Binder design against an SMI1/KNR4 family protein

The target is an SMI1/KNR4 family protein from Eubacteriales, or possibly one domain of it.

Target sequence: MENAWKYKIDLKDPQAFAKVETLREIRIPKELRQFIEEHNAATPSNYHFMVGSTERVFGAVLSYDESETEADRVYPALDAIKNKKLIPFAIDPFGNYICYALDKNEVVFWDHETEDVTSTGKNLKQFIENLY

The site is a largely nonpolar patch of strands, bordered by loops bearing aromatic and acidic side chains. The binder is a helical miniprotein of 70 residues.

Starting sequence: QRRETEREREQRWFVLRGLRMAARGGSREEVERNLGDVQDLIDDIEDPELRAMLQALYDAFAKIVYALLQ

Co-folded model of the target and the binder:
Amino acid sequence: MENAWKYKIDLKDPQAFAKVETLREIRIPKELRQFIEEHNAATPSNYHFMVGSTERVFGAVLSYDESETEADRVYPALDAIKNKKLIPFAIDPFGNYICYALDKNEVVFWDHETEDVTSTGKNLKQFIENLY
Amino acid sequence: QRRETEREREQRWFVLRGLRMAARGGSREEVERNLGDVQDLIDDIEDPELRAMLQALYDAFAKIVYALLQ
Repeated sequence: MENAWKYKIDLKDPQAFAKVETLREIRIPKELRQFIEEHNAATPSNYHFMVGSTERVFGAVLSYDESETEADRVYPALDAIKNKKLIPFAIDPFGNYICYALDKNEVVFWDHETEDVTSTGKNLKQFIENLY
Repeated sequence: QRRETEREREQRWFVLRGLRMAARGGSREEVERNLGDVQDLIDDIEDPELRAMLQALYDAFAKIVYALLQ
């Protein structure tokens, strides 16, 4: 079933991705930029996924707009996640982050309590298509 | 006092987020649609105490939002 995405806030800042790229000294892959542009701040209707044997929740795409006041912004995640090659793009209900790992082009889960990083075993397209 | 289940905690999070985001709609129609979506989330809550609490919050919030939409 196709996901229905709610509460999108159009990304108005033409420099939104460049600011993050400069801060992280990285390049955000095209597929991730397009996903964020399409779904900035949005919440999916199908929002469960597995990390190993644990079911997790996709709460919302992080807003890449630095001036954002209502949606969860990417900037706190950039401060919390020390590994610059993890690009956070979503938050769960508990303050954990869902990230794109540049080294393997895969989606990983970052646990805010332990700072552990666990692979979902999926690339971005697979990850989104398998939300349930 | 009863301990909230993980599902109920998720439901509360999505309702509160939906309320926070609903007023950000660019048009009255969009705001109304967003508030309708939040009401649907509340209606799906099985626990009557949690449902009633979130319904009261929704009612108060929606009143303020509609007043601001003039």

The binder's first helix lays Trp13 and Phe14 across the patch around target Gly59. Its Glu6 and Arg9 meet target Phe94 at one end, while Arg17, Arg20 and Arg24 face the target's acidic loop, Glu68 through Asp72. The second helix rests on target Lys6 and Tyr7. All structures and binding changes here come from computer predictions, not measurements. Each design is built on and compared with the best so far, called the reference.

Arg17 to Met with Val38 to Phe is predicted to bind far worse. Arg17 forms hydrogen bonds to target Thr43 and the Ala41 backbone, plus a salt bridge with target Asp72, while Val38 grazes target Tyr7. Methionine cannot replace those polar bonds, a plausible cost, although the variant has no reliable placement to inspect.

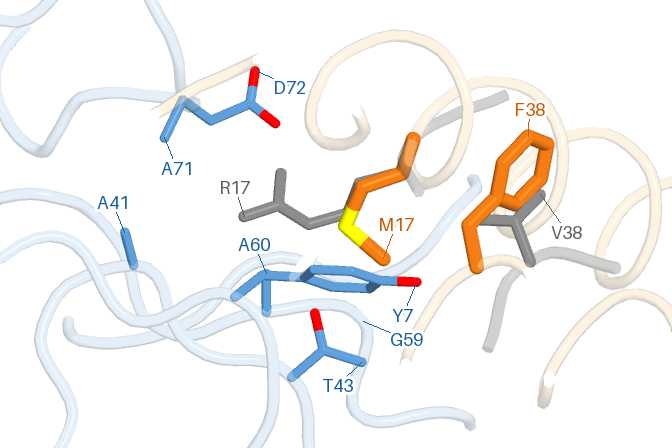
Arg17 to Met and Val38 to Phe near target Tyr7, Thr43 and Asp72, with old side chains gray, new ones orange and target residues blue. In every panel, a dashed line is a polar contact in that particular model; the text goes by what most predictions agree on, which may be fewer bonds.

Arg7 to Lys with Arg17 to His is predicted to bind better. His17 gives up the salt bridge but keeps the hydrogen bonds to target Ala41 and Thr43, suggesting that positive charge is dispensable here. Lys7 brushes target Tyr47, to which binder Glu10 gains a hydrogen bond. Both edits enter the reference.

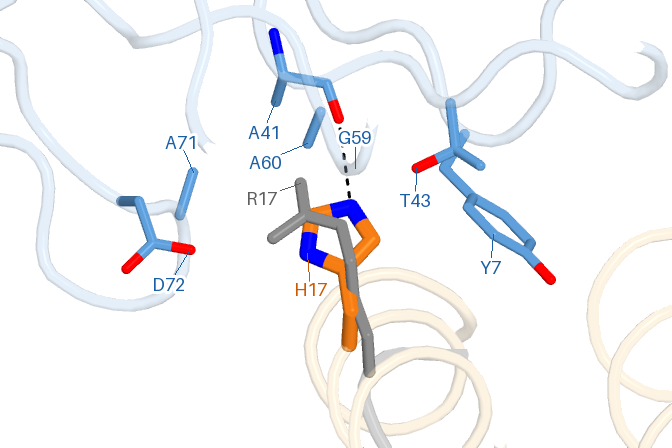
Arg17 to His beside target Ala41, Thr43 and Asp72.

With Gly18 to Phe and Asn34 to Met, predicted affinity falls. Met34 stays on target Tyr7, and Phe18 reaches target Tyr7 and Thr43, but binder His17 and Phe14 respectively lose their packing on those residues. The added ring may be displacing its neighbors.

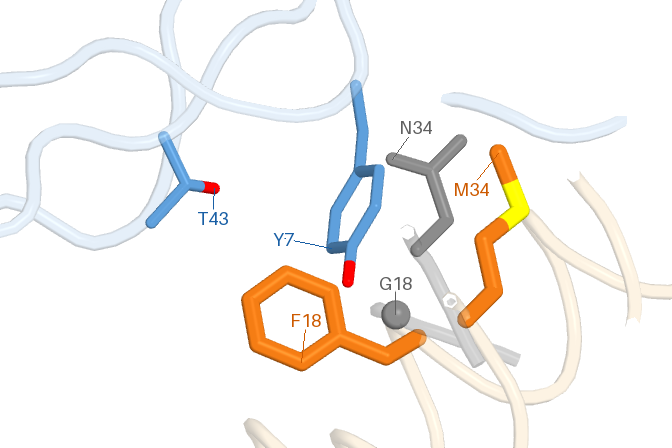
Gly18 to Phe and Asn34 to Met beside target Tyr7 and Thr43.

Arg24 to Lys, Gly25 to Val and Asn34 to Phe are together predicted to boost binding. Lys24 keeps the salt bridge to target Glu68 and trades another, to Glu70, for a hydrogen bond to Thr69. Val25 grazes target Lys8 and Ile9, and Phe34 offers target Tyr7 an aromatic partner. These changes apparently outweigh lost hydrogen bonds to target Thr43 and Tyr47. This design becomes the reference.

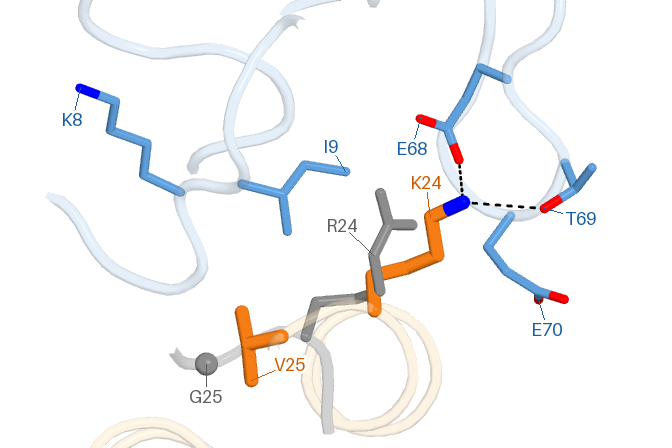
Arg24 to Lys and Gly25 to Val near target Ile9, Glu68 and Thr69.

For Glu6 to Phe, Glu10 to Asn and Val38 to Met, the predicted effect is strongly negative. In the reference, Glu10 lies along target Val57, Pro93 and Phe94. Asparagine may be too short to do the same, but the new complex is too uncertain to tell.

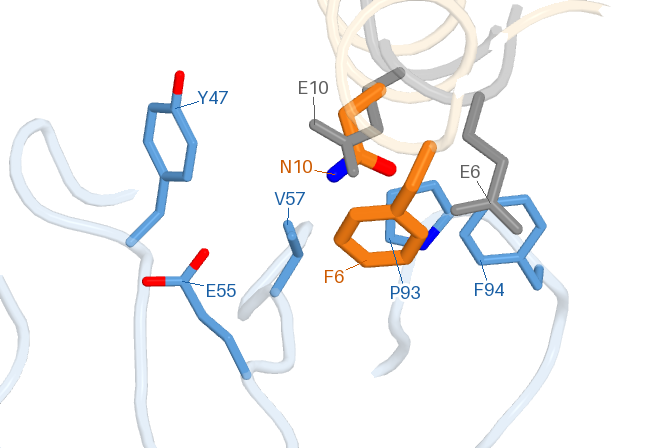
Glu10 to Asn and Glu6 to Phe near target Val57 and Phe94.

Glu10 to Phe, Lys24 to Tyr and His17 to Trp are predicted to diminish binding greatly. The edits remove the charge that pairs with target Glu68 and put a larger ring where histidine meets the target Ala41 backbone. Crowding is possible, though no dependable arrangement emerges.

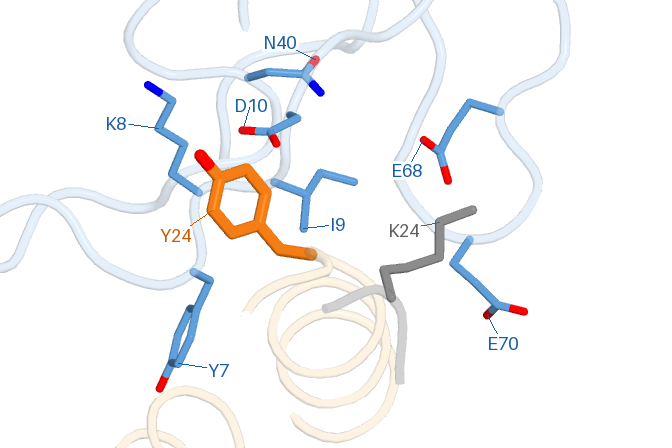
Lys24 to Tyr, overlaid on the reference pose, near target Ile9 and Glu68.

Predicted affinity falls sharply with Arg20 to Leu and Val38 to Glu. Leu20 touches target Glu70 but cannot make arginine's hydrogen bond to its backbone. Glu38 replaces nonpolar contact with a hydrogen bond to target Tyr7, which may not repay the cost of drawing a charge out of water.

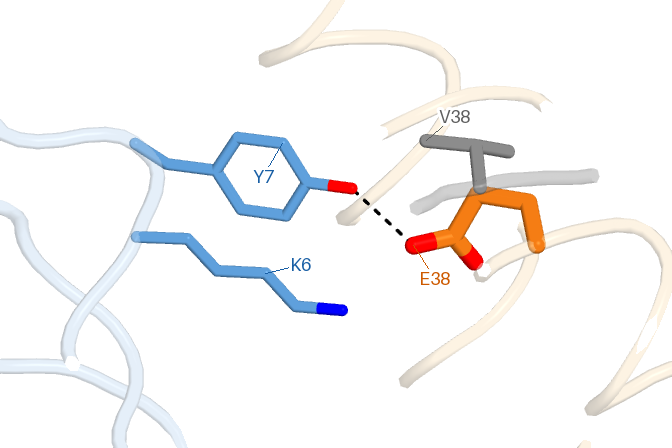
Val38 to Glu beside target Lys6 and Tyr7.

The design with Glu6 to Gln, Arg9 to Asn and Val38 to Leu is predicted to bind much worse. Asn9 still meets target Phe94, but Gln6 only skims it, and Leu38 scarcely reaches target Tyr7. Binder Glu10 also leaves target Pro93 and Phe94, suggesting a looser fit along both helices.

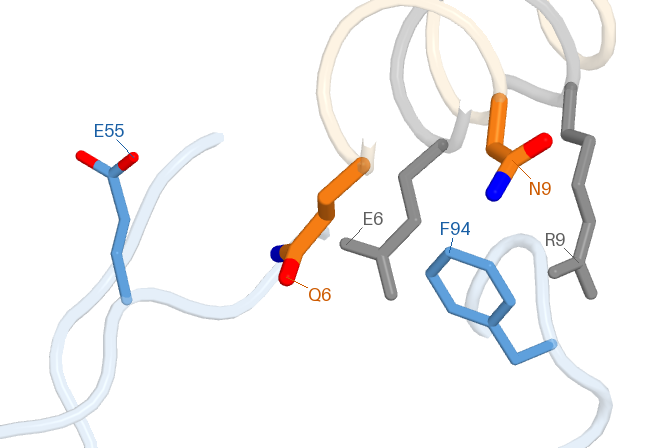
Arg9 to Asn and Glu6 to Gln near target Glu55 and Phe94.

Trp13 to Phe with Pro48 to Ala leaves predicted binding about the same. The smaller ring keeps target Gly59 and Pro93 while giving up Ala60 and Ile91, so the latter contacts seem expendable. Binder position 48 has no lasting target contact either way. Neither edit is kept.

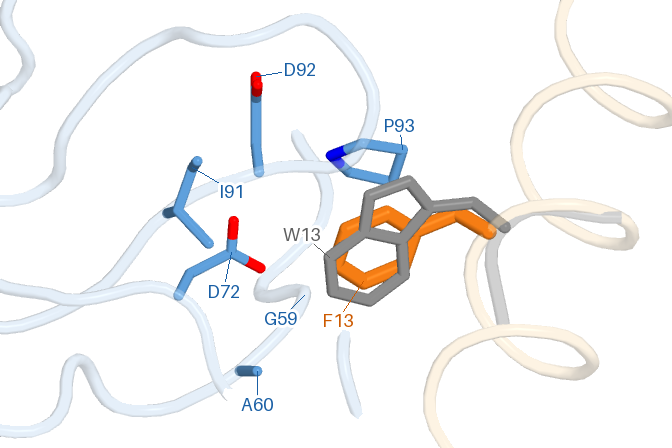
Trp13 to Phe over target Gly59, Ile91 and Pro93.

Glu6 to Ser, Lys24 to Ala and Leu41 to Trp have a large negative predicted effect. Alanine cannot reproduce lysine's bonds to target Glu68 and Thr69, serine offers target Phe94 less surface, and tryptophan adds bulk near target Tyr7. Without a trustworthy placement, any could be responsible.

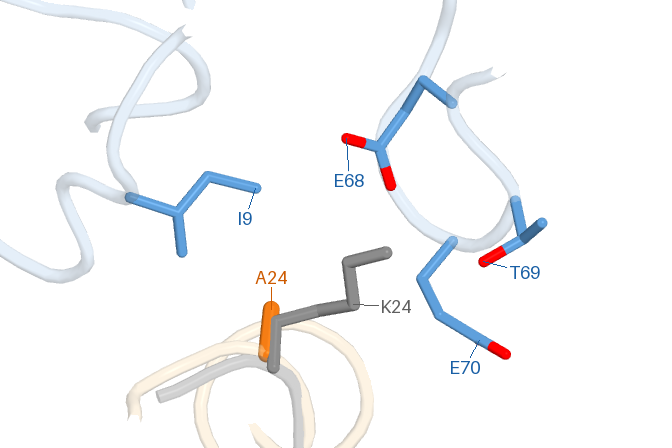
Lys24 to Ala, overlaid on the reference pose, near target Glu68 and Thr69.

Trp13 to Leu with Gly18 to Ala is predicted to bind far worse. How it would sit is unresolved. Since phenylalanine is tolerated at binder position 13, the surface at target Gly59 and Pro93 may prefer a flat ring, though the added methyl near target Tyr7 could also contribute.

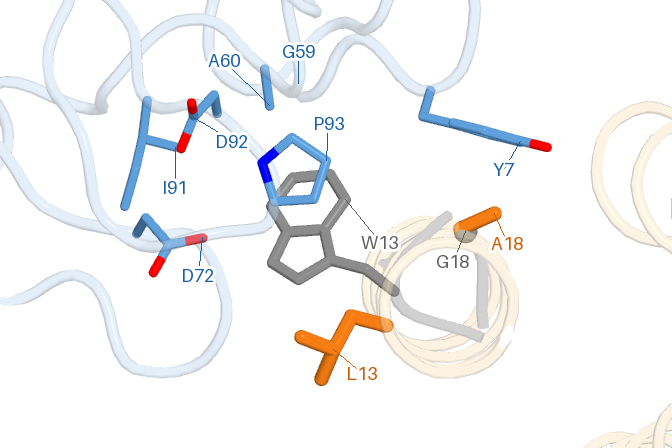
Trp13 to Leu and Gly18 to Ala, overlaid on the reference pose, near target Tyr7, Gly59 and Pro93.

Arg9 to Gln and Phe34 to Leu are predicted to diminish binding. They keep their respective target partners, Phe94 and Tyr7, but binder Glu10 loses target Phe94 and binder Met21 loses target Glu70. The smaller side chains may support the surrounding interface less well.

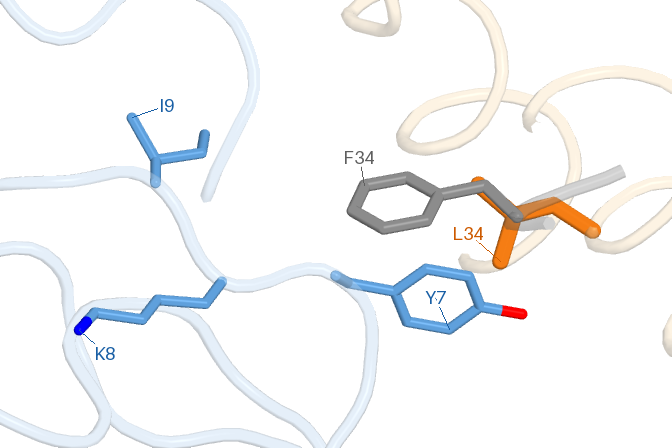
Phe34 to Leu beside target Tyr7, Lys8 and Ile9.

With Lys7 to Ser, Glu10 to Tyr and Leu41 to Tyr, predicted affinity falls steeply. Ser7 drops the hydrogen bond that Lys7 makes to target Tyr47 in the reference, though Tyr41 supplies another. Tyr10 keeps glutamate's partners, but binder Trp13 and Phe14 lose some packing, perhaps because the added bulk shifts the helix.

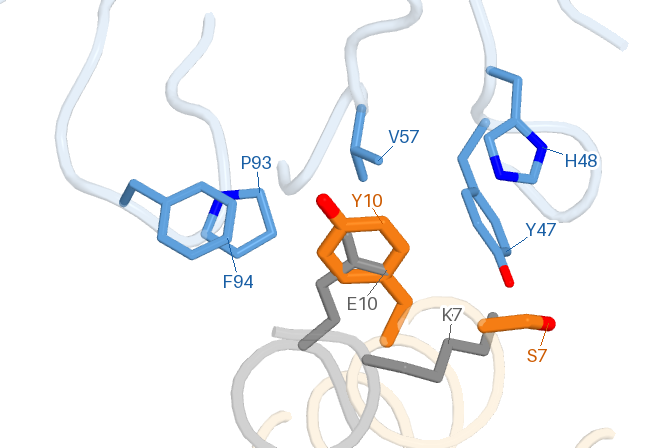
Glu10 to Tyr and Lys7 to Ser near target Tyr47, Val57 and Phe94.

The predicted effect of Glu10 to Asp, Gly18 to Ala and Leu41 to Met is strongly negative. Asp10 keeps the charge but hardly reaches target Val57 and Pro93 and leaves Phe94, suggesting that length matters. Ala18 now presses on target Tyr7 and Met41 grazes it, so they may share the cost.

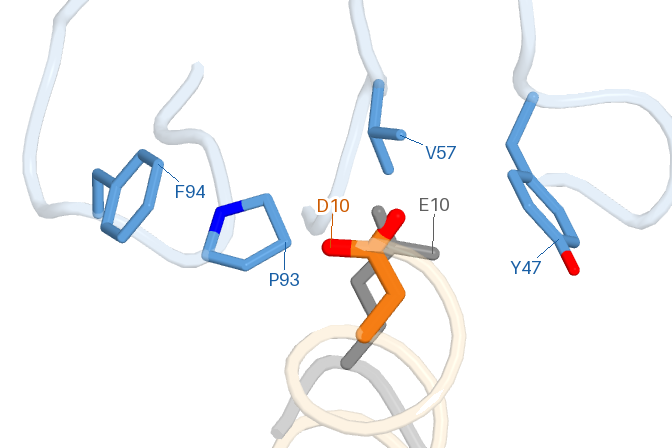
Glu10 to Asp near target Val57, Pro93 and Phe94.

Glu10 to Asp, Lys24 to Phe and Leu41 to Tyr yield a design predicted to bind much worse. Its position on the target is uncertain. Shorter reach toward target Val57 and the loss of a charged partner for target Glu68 are both plausible causes.

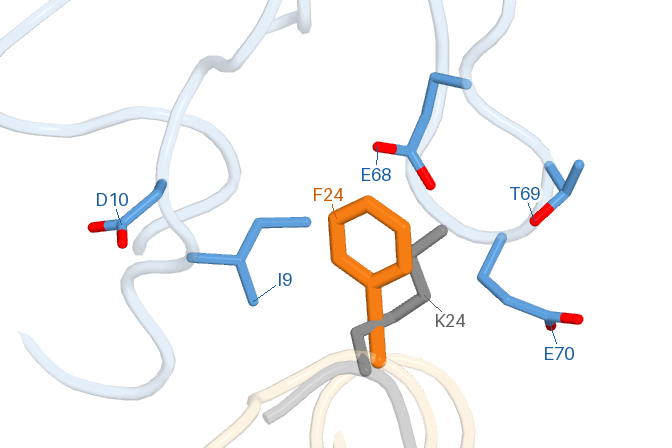
Lys24 to Phe, overlaid on the reference pose, near target Ile9 and Glu68.

Predicted affinity falls with Arg9 to Tyr and Glu10 to Gln. Tyr9 adds a hydrogen bond to the target Pro93 backbone, but Gln10 loses target Val57 and binder Phe14 loses target Pro93. The new bond apparently does not compensate for the altered packing or charges.

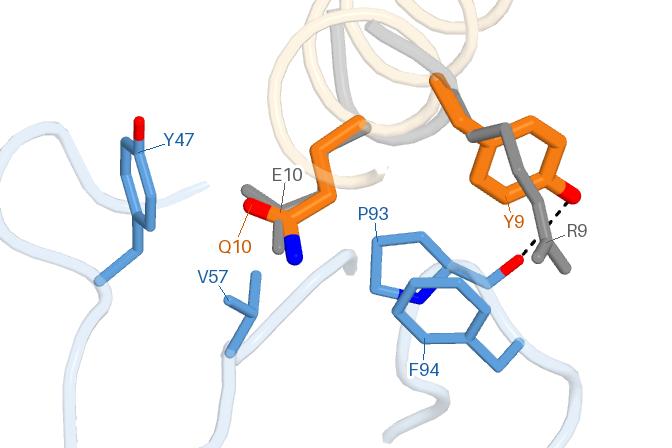
Glu10 to Gln and Arg9 to Tyr near target Val57, Pro93 and Phe94.

Glu10 to Arg, Phe34 to Lys and Asp37 to Phe are predicted to diminish binding severely. No reliable complex is obtained. Besides reversing the charge at binder position 10, the edits remove an acid and add a base near target Lys6, which may cause repulsion.

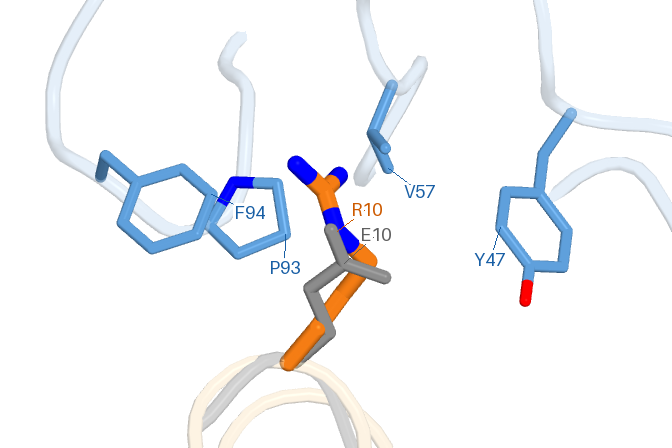
Glu10 to Arg, overlaid on the reference pose, near target Val57 and Phe94.

The combination of Glu6 to Asp, His17 to Lys and Phe34 to Leu is predicted to bind far worse. Each position keeps its main contacts, including the hydrogen bond to the target Ala41 backbone. Binder Glu10, Trp13 and Phe14 lose some packing, but the contacts do not explain so large a drop.

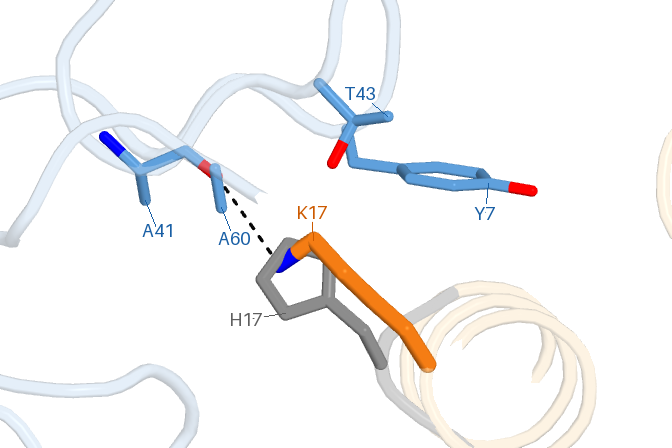
His17 to Lys beside target Tyr7, Ala41 and Ala60.

The best design overall carries Arg7 to Lys, Arg17 to His, Arg24 to Lys, Gly25 to Val and Asn34 to Phe. It is predicted to bind far better than the start, and its interface is modelled with confidence.

Final sequence: QRRETEKEREQRWFVLHGLRMAAKVGSREEVERFLGDVQDLIDDIEDPELRAMLQALYDAFAKIVYALLQ

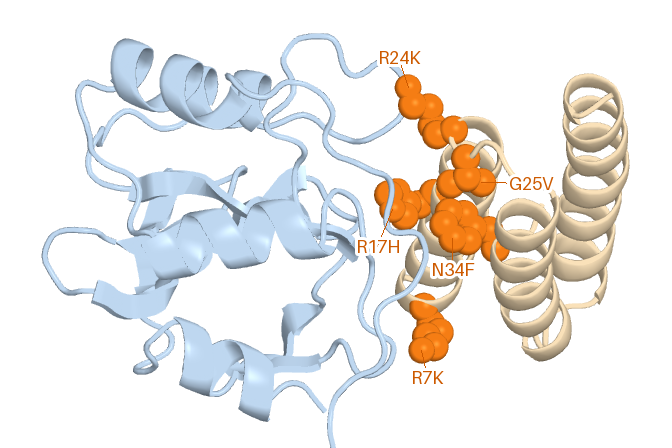
The final complex, with the target pale blue, the binder pale orange and side chains that differ from the start as orange spheres.

The predictions favor an aromatic center on the binder's first helix, with Trp or Phe at position 13 over target Gly59 and Pro93. Binder Phe14 and Met21 also pack broadly, though neither is tested by an edit. Around them, the favored binder residues are Glu10 along target Val57, Pro93 and Phe94, His17 at the target Ala41 backbone, and Arg20 and Lys24 facing the acidic loop. On the second helix, they are Phe34 and Val38 against target Tyr7, with Asp37 beside target Lys6.

Designs fare worse in prediction when they replace binder Glu10, Val38 or Leu41, enlarge Gly18, or remove the positive charge at positions 20 or 24. Because every design combines edits, these preferences are inferences. Overall, the predictions favor preserving the first helix's fit and its bonds to the acidic loop over adding bulk or new hydrogen bonds at their expense.